# Side-chain replacements in an antibody Fv modelled against a prophage regulatory protein

The target is a prophage regulatory protein from Hyphomicrobiales, or possibly one domain of it.

Target sequence (residues unprefixed): MHTGAANDNFPERLLKLREVRAITSLGTSTIYRRMSVGTFPKPLVLSDACVRWKESTVLAWISALPVAA

Starting Fv (heavy chain H:, light chain L:, each numbered sequentially): VH: QVQLQQPGAEVVKPGASVRLSCKASGYIFTDYYMNWVKQRPGQGLEWIGNIDPLYGTTNHNEKFKSKATLTADTSSSTAYMQLSSLTSDDSAVYYCARNMPGILFFDYWGQGTTLTVSS VL: DVQMTQSPASLSVSVGETVTITCRASENIDGYLAWYQQKQGKSPQLLVYAASKLAAGVPSRFSGSGSGTQYSLKINSLQSEDFGSYYCQHSLGLPVTFGSGTKLEIK

Predicted structure:
Amino acid sequence: MHTGAANDNFPERLLKLREVRAITSLGTSTIYRRMSVGTFPKPLVLSDACVRWKESTVLAWISALPVAA
Amino acid sequence: QVQLQQPGAEVVKPGASVRLSCKASGYIFTDYYMNWVKQRPGQGLEWIGNIDPLYGTTNHNEKFKSKATLTADTSSSTAYMQLSSLTSDDSAVYYCARNMPGILFFDYWGQGTTLTVSS
Amino acid sequence: DVQMTQSPASLSVSVGETVTITCRASENIDGYLAWYQQKQGKSPQLLVYAASKLAAGVPSRFSGSGSGTQYSLKINSLQSEDFGSYYCQHSLGLPVTFGSGTKLEIK
């Protein structure tokens, strides 16, 4: 029996803007400008002043970017 | 199973207005921008604009800015496009399309509404 | 606005042949290019995004390539279900624009 398989045990992480900037190397103004036109993933709204990004969504966005030839 | 449901056809008279609908299901409607695309017979595809259904923020192709008004109703998960001052040039198939998260590549499309503007 | 020039406008081919469709952008789009297939009477369907990445469920006989301003869609060993129209689209920024299309017909 296969025990210890980890494929179902990945917790979803919610990222603050600082963490999104670190992962993407984008600045704050670039992230918000892109969101306003649909070229960066939208965050979850926890409260009026509190937003978080799902890590899985940000990583999927990175994976969808063009790759240099 | 993401679905974008559009009525099949609309017939309207010149000078009138029409409101086209796009009902979304199978995903969280407010998480994605909704896009609208025009296709006339024998012509290519033209992007009209998009809307963020959560906040009502819109972006338009300048060509359509005075022609198309984009709205969304989050309670019914339905996006709308109103086309005003209709002429025969507005006769086309109109698609709604959802883009991939954060990238303007359209991964799901409605079936299209055929708009006919005739007297 | 970025203009997309697509060629050929139409192509008549037999099942089993290999076809290449090209798309040129009026400025560098940095690989922000998609290909769509539209079968007659149907809505477009995403085939390729980010120049070379296959959308889910798309057969491996389809491939996209290119960089800068010049991009290609290749269909190896054409199947009967591949006939229809093909469109490129850039997404570098707004407005997004489409090529004029390539109609792929059975010979």
């Amino acid at each position: 029996m296969h025990t210890g398989a980890a494929n179902d045990n990945f917790p979803e992480r919610l990222l603050k803007l600082r963490e999104v900037r670190a992962i993407t190397s984008l600045g704050t103004s670039t992230i918000y400008r892109r969101m306003s036109v649909g070229t960066f993933p939208k965050p979850l709204v926890l409260s009026d002043a509190c937003v978080r990004w799902k890590e899985s969504t940000v990583l999927a966005w990175i994976s969808a970017l063009p790759v240099a030839a | 199973q993401v679905q974008l449901q559009q009525p099949g056809a609309e017939v309207v008279k010149p000078g009138a207005s029409v409101r086209l609908s796009c009902k979304a299901s199978g995903y969280i409607f407010t998480d994605y921008y909704m896009n609208w695309v025009k296709q006339r017979p024998g012509q290519g595809l033209e992007w009209i604009g998009n809307i963020d259904p959560l906040y009502g923020t819109t972006n338009h192709n300048e060509k359509f800015k005075s022609k198309a008004t984009l709205t969304a109703d989050t309670s019914s998960s339905t996006a709308y496009m109103q086309l005003s001052s209709l002429t025969s040039d507005d006769s086309a198939v109109y698609y709604c399309a959802r883009n991939m998260p954060g990238i303007l590549f359209f991964d799901y499309w409605g079936q299209g509404t055929t708009l006919t503007v005739s007297s | 606005d970025v203009q997309m020039t697509q060629s050929p406008a139409s192509l008549s081919v037999s099942v089993g042949e290999t076809v290449t469709i090209t798309c040129r952008a009026s400025e560098n789009i940095d690989g922000y290019l998609a290909w769509y297939q539209q079968k007659q009477g149907k809505s477009p369907q995403l085939l390729v995004y980010a120049a070379s990445k296959l959308a889910a469920g798309v057969p491996s006989r389809f491939s996209g390539s290119g960089s800068g301003t010049q991009y290609s869609l290749k269909i190896n060993s054409l199947q009967s279900e591949d006939f229809g129209s093909y469109y490129c689209q850039h997404s570098l920024g707004l407005p997004v624009t489409f090529g004029s299309g390539t109609k792929l017909e059975i010979k």

All structures and binding outcomes described here are computed predictions rather than measurements.

## The flanks of the site, from Met35 to Pro66

The first candidate, L:Gly31Leu + L:Ala50Ile, is predicted to bind more weakly than the parent sequence, the best design so far. Leucine in CDR-L1 rests on Pro66, which glycine only grazes, and isoleucine in CDR-L2 keeps alanine's contact with that proline. H:Ile103 gains a backbone hydrogen bond to Gly38, but H:Gly102 loses its bond to Phe40, L:Lys53 loses its bond to Leu65, and L:Tyr49 leaves Ala64. The added bulk may displace neighbouring contacts.

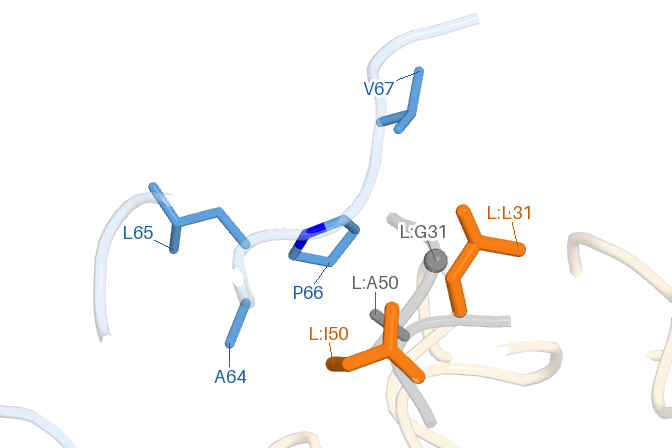
L:Gly31Leu + L:Ala50Ile beside Ala64, Leu65 and Pro66, with old side chains in gray, new ones in orange and target residues in blue. Here and below, any dashes link polar atoms that lie close in one sampled model; a bond that most other predictions lack is treated as absent in the text.

The interaction between the target and the H:Gly102Leu + L:Tyr49Met candidate is predicted to suffer greatly. In the parent, the backbone of H:Gly102 in CDR-H3 hydrogen-bonds to Phe40 and Trp61, and the framework residue L:Tyr49 lies against Ala64. The candidate cannot be placed reliably on the target, so its contacts offer no explanation.

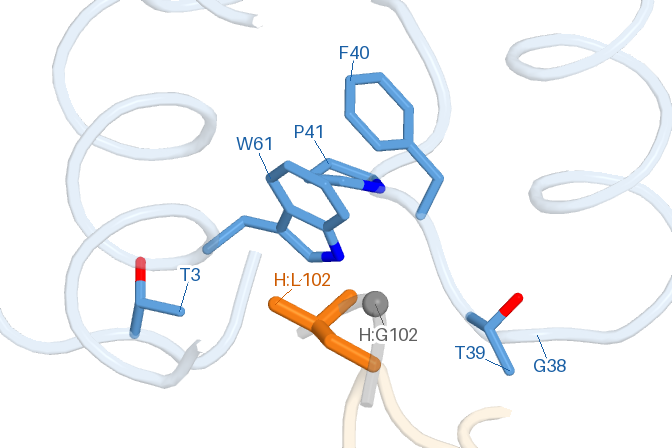
H:Gly102Leu near Thr39, Phe40, Pro41 and Trp61.

For H:Tyr33Asn + H:Asn59Tyr, predicted binding is weakened relative to the parent sequence. H:Tyr33 in CDR-H1 covers Val37 and Gly38 and bonds to the backbone of Met35 and Ser36. Asparagine bonds to Ser36, Val37 and Lys42 but gives up that packing. In CDR-H2, H:Tyr59 still bonds to Ser36 and touches Val37, as asparagine does, and also leans on Ser36. New polar contacts may be poor compensation for the ring at H:33, although the replacements are not separated.

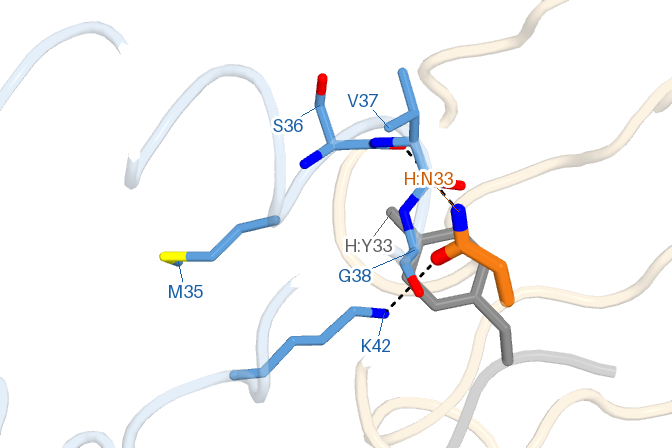
H:Tyr33Asn near Met35, Ser36, Val37, Gly38 and Lys42.

Against the parent sequence, L:Gly31Asp is predicted to leave a poorer binder. Aspartate sits against Pro66, whose nonpolar ring offers its charge no partner. Since the candidate with leucine here also declines, glycine's small size or backbone freedom may matter more than added contact.

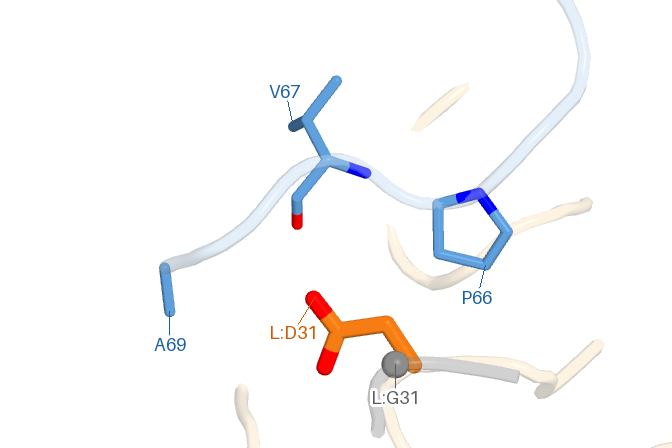
L:Gly31Asp beside Pro66, Val67 and Ala69.

With H:Thr30Arg + H:Tyr33Trp, the modelled interaction is reinforced. Arginine in CDR-H1 keeps threonine's backbone hydrogen bond to Lys42. Tryptophan gives up tyrosine's hydrogen bonds and spreads over Ser36, Val37 and Gly38, where a helix passes into a loop, while H:Asn99 and H:Ile103 gain bonds to the Gly38 backbone. A broad ring plausibly suits the open surface at a glycine, though neither replacement is tested alone. Both enter the parent sequence.

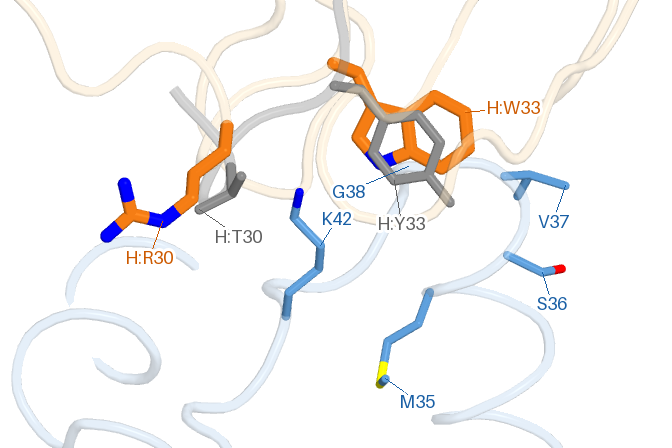
H:Thr30Arg + H:Tyr33Trp with the Met35 to Gly38 stretch and Lys42.

The L:Tyr32Met + L:Leu94Met candidate is expected to bind more weakly than this new parent. Methionine at L:32 keeps tyrosine's contact with Pro66 but not with Leu65, and methionine at L:94, in CDR-L3, meets Val37 as leucine does. Flexible chains may hold these nonpolar surfaces less firmly than a ring and a branched side chain.

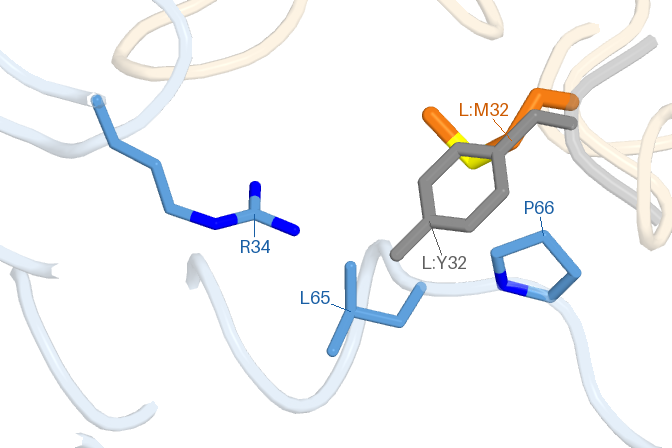
L:Tyr32Met near Arg34, Leu65 and Pro66.

The target's interaction with a candidate bearing only L:Ala50Ile is predicted to suffer. Isoleucine meets Ala64 instead of Pro66, L:Tyr49 and L:Tyr32 lose Ala64 and Leu65 respectively, and the bond from H:Gly102 to Phe40 disappears. This isolated replacement suggests that L:50 has little room to spare.

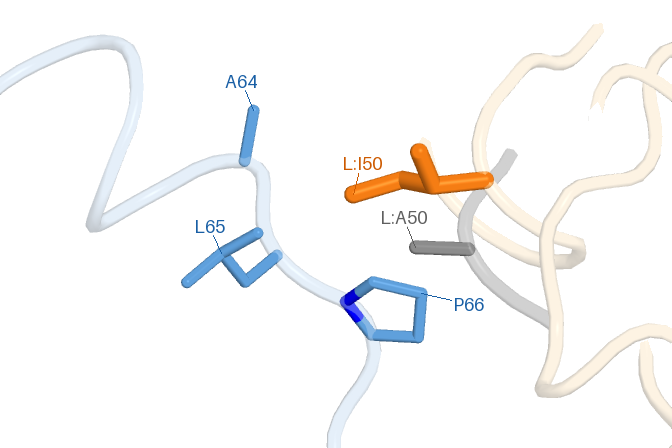
L:Ala50Ile beside Ala64, Leu65 and Pro66.

## CDR-H3 and its neighbours, from Gly38 to Trp61

For H:Gly102Thr + H:Ile103Pro, predicted binding falls far below that of the parent sequence. Threonine presses against Phe40 and Trp61 in place of glycine's backbone hydrogen bonds. Proline, which has no amide hydrogen to donate, loses isoleucine's bond to Gly38 and only brushes Thr39 and Ala64. The loop's main chain apparently no longer pairs with the target.

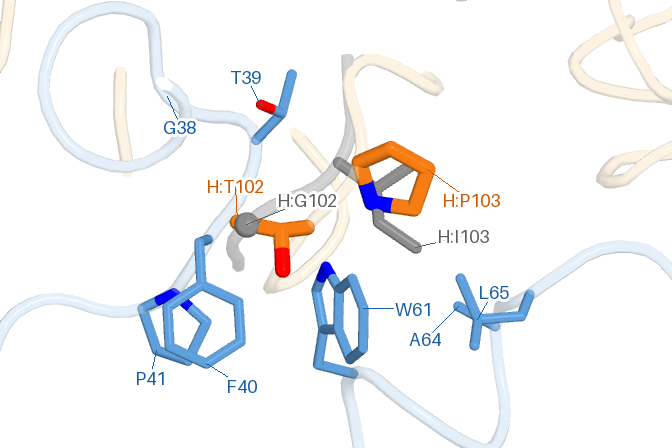
H:Gly102Thr + H:Ile103Pro among Gly38, Phe40, Trp61 and Ala64.

Against the parent sequence, H:Tyr32Phe is predicted to leave an essentially unchanged binder. Either ring in this CDR-H1 position makes only glancing contact with Lys42, so the hydroxyl seems to contribute little. The parent keeps tyrosine.

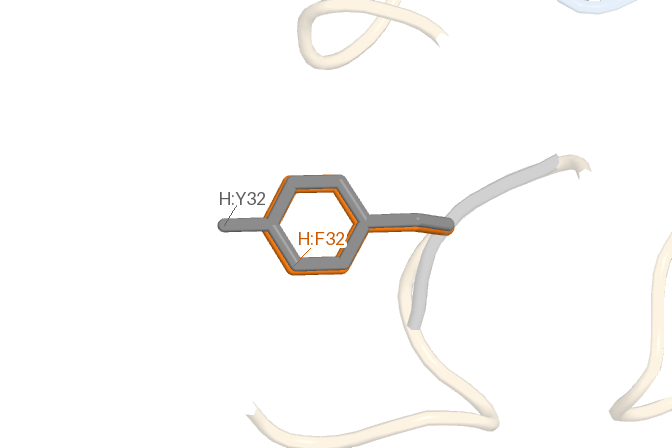
H:Tyr32Phe, with no target residue close enough to be drawn.

With H:Gly102Tyr + H:Leu104Gln, the modelled interaction is undermined. Tyrosine reaches Phe40, Pro41, Thr57, Ala60 and Trp61, while glutamine keeps leucine's contact with Thr39 and bonds to the Val37 backbone. However, glycine's backbone bonds vanish, as do those from H:Asn99 and H:Ile103 to Gly38. Broader side-chain contact does not appear to replace a close main-chain fit.

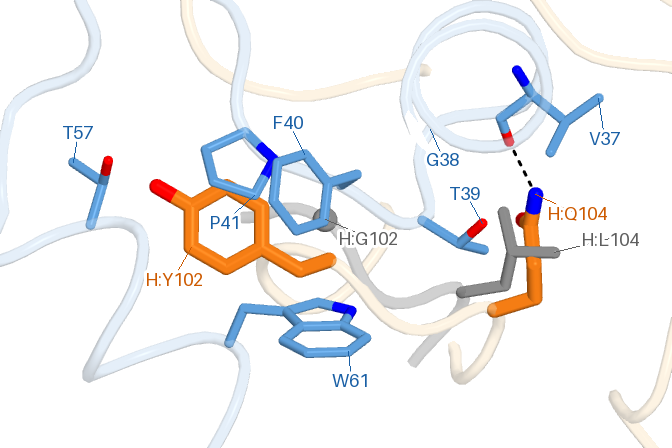
H:Gly102Tyr + H:Leu104Gln near Val37, Thr39, Phe40, Pro41 and Trp61.

The H:Ile103Phe candidate is predicted to bind more tightly than the parent sequence. Phenylalanine keeps the backbone bond to Gly38 and extends isoleucine's contact with Ala64 to Trp61 and Leu65, a hydrophobic patch well suited to an aromatic ring. The gain comes although H:Asn99 loses its bond to Gly38, H:Gly102 its bond to Phe40 and L:Tyr32 its contact with Leu65, so none of these seems indispensable. The replacement is carried forward.

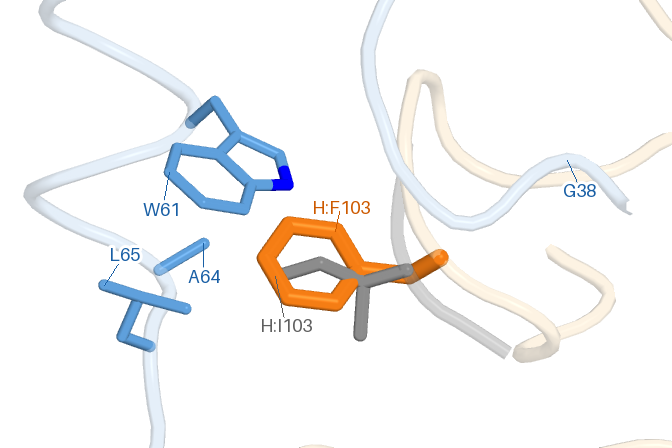
H:Ile103Phe with Gly38, Trp61, Ala64 and Leu65.

The interaction between the target and the H:Gly102Ser + L:Tyr32Lys candidate is expected to suffer severely. The parent's glycine bonds to Trp61 and its tyrosine lies on Pro66, but the candidate has no dependable modelled pose. Even a small side chain at H:102 may be unwelcome, although a charge in place of the ring on Pro66 could equally be responsible.

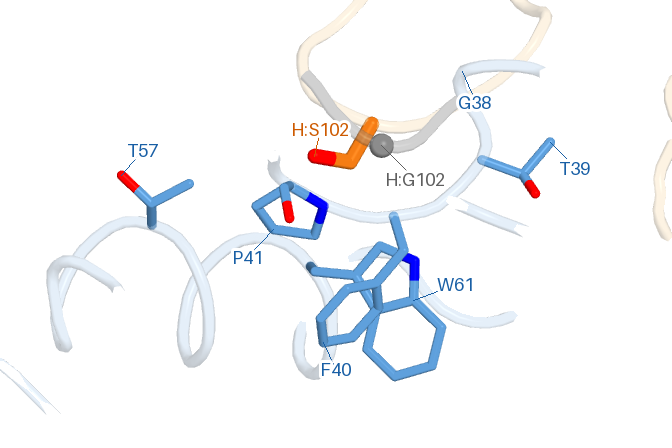
H:Gly102Ser near Thr39, Phe40, Pro41 and Trp61.

For H:Asp52Ala + H:Phe103Trp, predicted binding is greatly weakened relative to the parent sequence, and again no trustworthy pose emerges. Alanine cannot form the salt bridge that H:Asp52 in CDR-H2 makes with Lys42, and tryptophan may be too large for the patch that phenylalanine fills. The two possibilities cannot be distinguished.

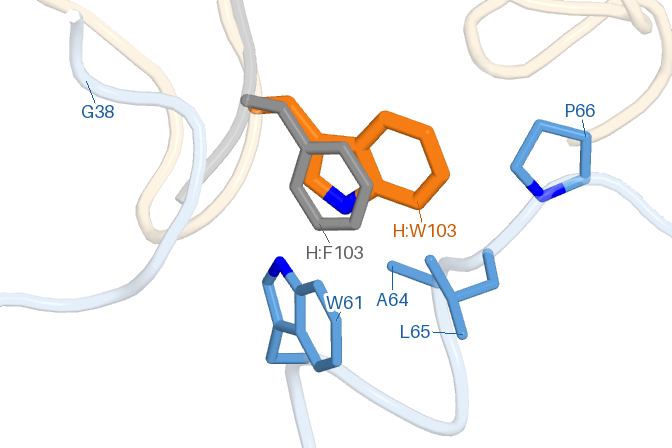
H:Phe103Trp, laid onto the parent's pose, near Gly38, Trp61, Ala64 and Leu65.

Against the parent sequence, H:Gly102Trp + H:Leu104His is predicted to leave a much poorer binder. Tryptophan touches Thr39 to Pro41, Thr57, Ala60 and Trp61, and histidine bonds to the Val37 backbone while staying on Thr39. Yet the backbone bonds from H:102 to Trp61, H:Phe103 to Gly38 and H:Arg30 to Lys42 are lost. As with tyrosine, a ring here seems to push the loop out of register.

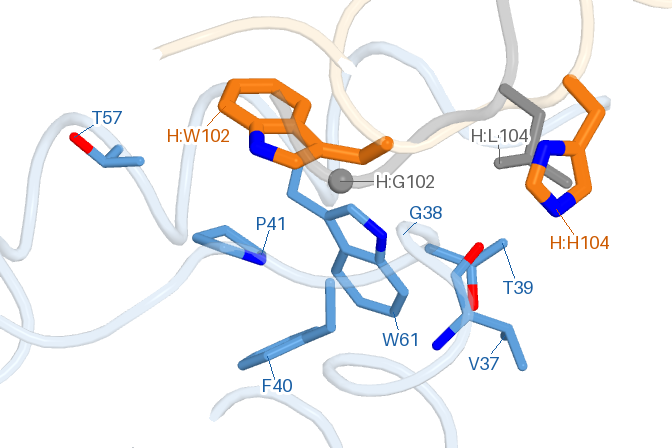
H:Gly102Trp + H:Leu104His near Val37, Thr39, Phe40, Pro41 and Trp61.

With H:Asp31Leu + H:Phe103Val, the modelled interaction is strongly undermined. Leucine in CDR-H1 finds Leu44, whereas aspartate only skims Lys42. Valine retains Ala64 but loses Trp61, Leu65 and the Gly38 bond, and H:Gly102 regains its bond to Phe40. An underfilled hydrophobic patch is the likelier cause, though H:Leu31 may contribute.

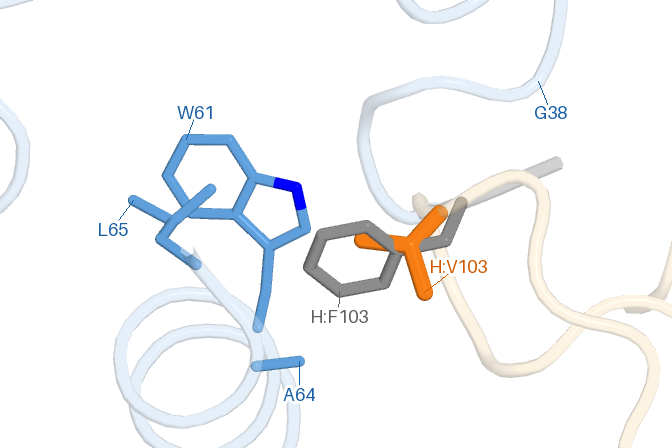
H:Phe103Val with Gly38, Trp61, Ala64 and Leu65.

## The surroundings of Val37 and Pro41

The H:Asn59Phe + L:Ser91Tyr candidate is predicted to bind more tightly than the parent sequence. Phenylalanine trades asparagine's bond to the Ser36 backbone for nonpolar contact with Val37, which L:Leu94 no longer touches. Neither residue at L:91 in CDR-L3 engages the target consistently, so any effect there is probably indirect. The earlier candidate with H:Tyr59 declines but also lacks the ring at H:33, leaving the value of an aromatic H:59 itself uncertain. Both replacements join the parent.

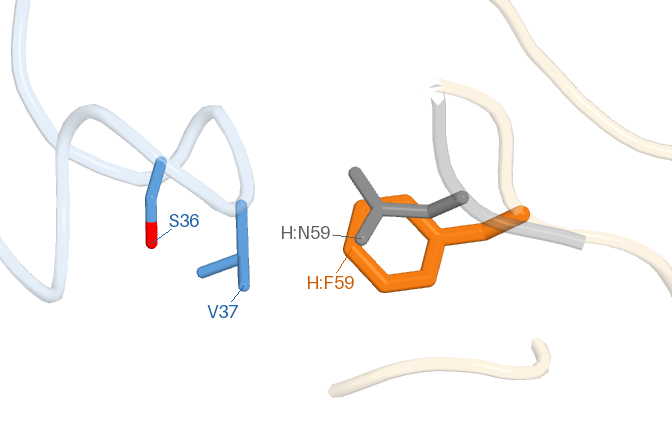
H:Asn59Phe beside Ser36 and Val37.

The target's interaction with the H:Pro101Glu candidate is predicted to be largely unaffected. Proline in CDR-H3 lightly touches Pro41 and Trp61, whereas glutamate settles against Pro41 and H:Met100 reaches Ala64. These contacts bring no clear benefit, and the parent keeps proline.

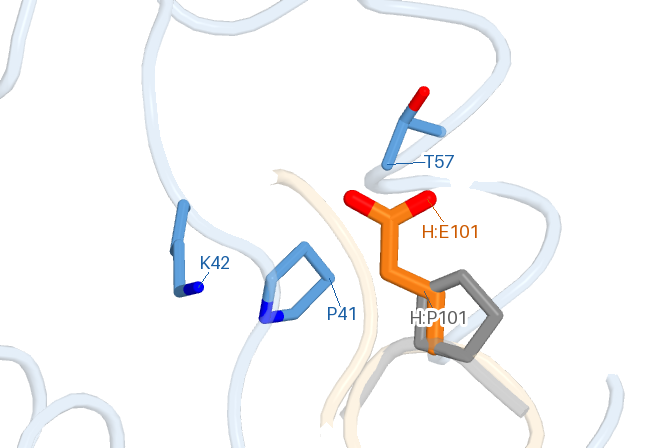
H:Pro101Glu near Pro41, Lys42 and Thr57.

For H:Asn99Ser + H:Pro101Glu, predicted binding is far weaker than that of the parent sequence. Glutamate again meets Pro41, and neither residue at H:99 holds a lasting target contact, but the Fv shifts on the target. H:Trp33 leaves Ser36 and Val37 and H:Arg30 loses its bond to Lys42, while H:Asp31 pairs with Lys54 and H:Tyr55 engages Lys42 and Pro43. Because glutamate alone is tolerated, serine is implicated, by itself or in combination, perhaps because asparagine supports the loop's shape.

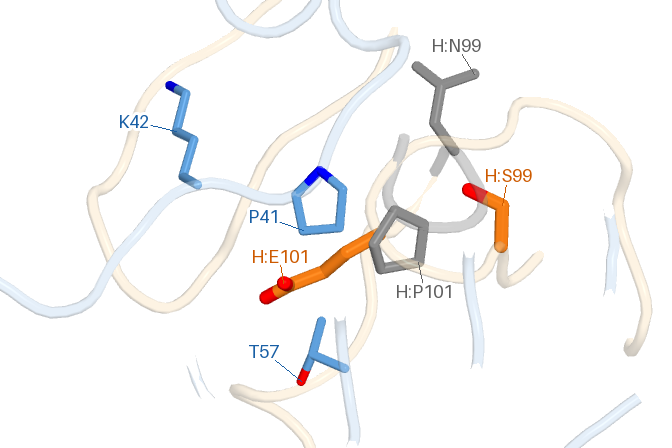
H:Asn99Ser + H:Pro101Glu near Pro41, Lys42 and Thr57.

## The interface as a whole

The best design carries H:Thr30Arg + H:Tyr33Trp + H:Asn59Phe + H:Ile103Phe + L:Ser91Tyr. It is predicted to bind far better than the starting Fv, with a confidently modelled interface.

Final sequence: VH: QVQLQQPGAEVVKPGASVRLSCKASGYIFRDYWMNWVKQRPGQGLEWIGNIDPLYGTTFHNEKFKSKATLTADTSSSTAYMQLSSLTSDDSAVYYCARNMPGFLFFDYWGQGTTLTVSS VL: DVQMTQSPASLSVSVGETVTITCRASENIDGYLAWYQQKQGKSPQLLVYAASKLAAGVPSRFSGSGSGTQYSLKINSLQSEDFGSYYCQHYLGLPVTFGSGTKLEIK

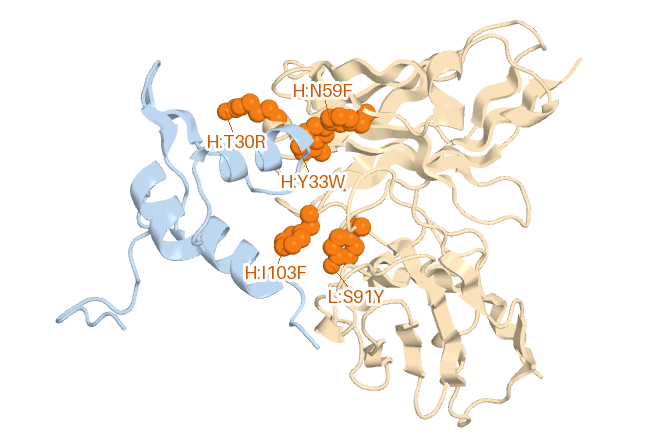
The final complex, with the target in pale blue, the binder in pale orange and side chains that differ from the start as orange spheres.

The predictions favor aromatic cover on two patches of this target. Phenylalanine at H:103 fits Trp61, Ala64 and Leu65, the only gain traced to a single replacement. Tryptophan at H:33 and phenylalanine at H:59 cover the Ser36 to Gly38 stretch, each introduced alongside a partner replacement. Between the patches, the favored CDR-H3 has glycine at H:102, backbone bonds to Trp61 and Gly38, leucine at H:104 on Thr39 and asparagine at H:99. Lys42 is held by the acidic H:Asp52 and the backbone of H:Arg30. On the light chain, the favored arrangement keeps small residues at L:31 and L:50, tyrosines at L:32 and L:49 against Pro66 and Ala64, and L:Lys53 bonded to the Ser63 backbone.

The predictions disfavor extra bulk beside Pro66 and every candidate with a side chain at H:102 or with proline, valine or tryptophan at H:103, although those heavy-chain replacements are only tried in pairs. Above all, they argue against adding side-chain contact at the expense of the close fit of CDR-H3.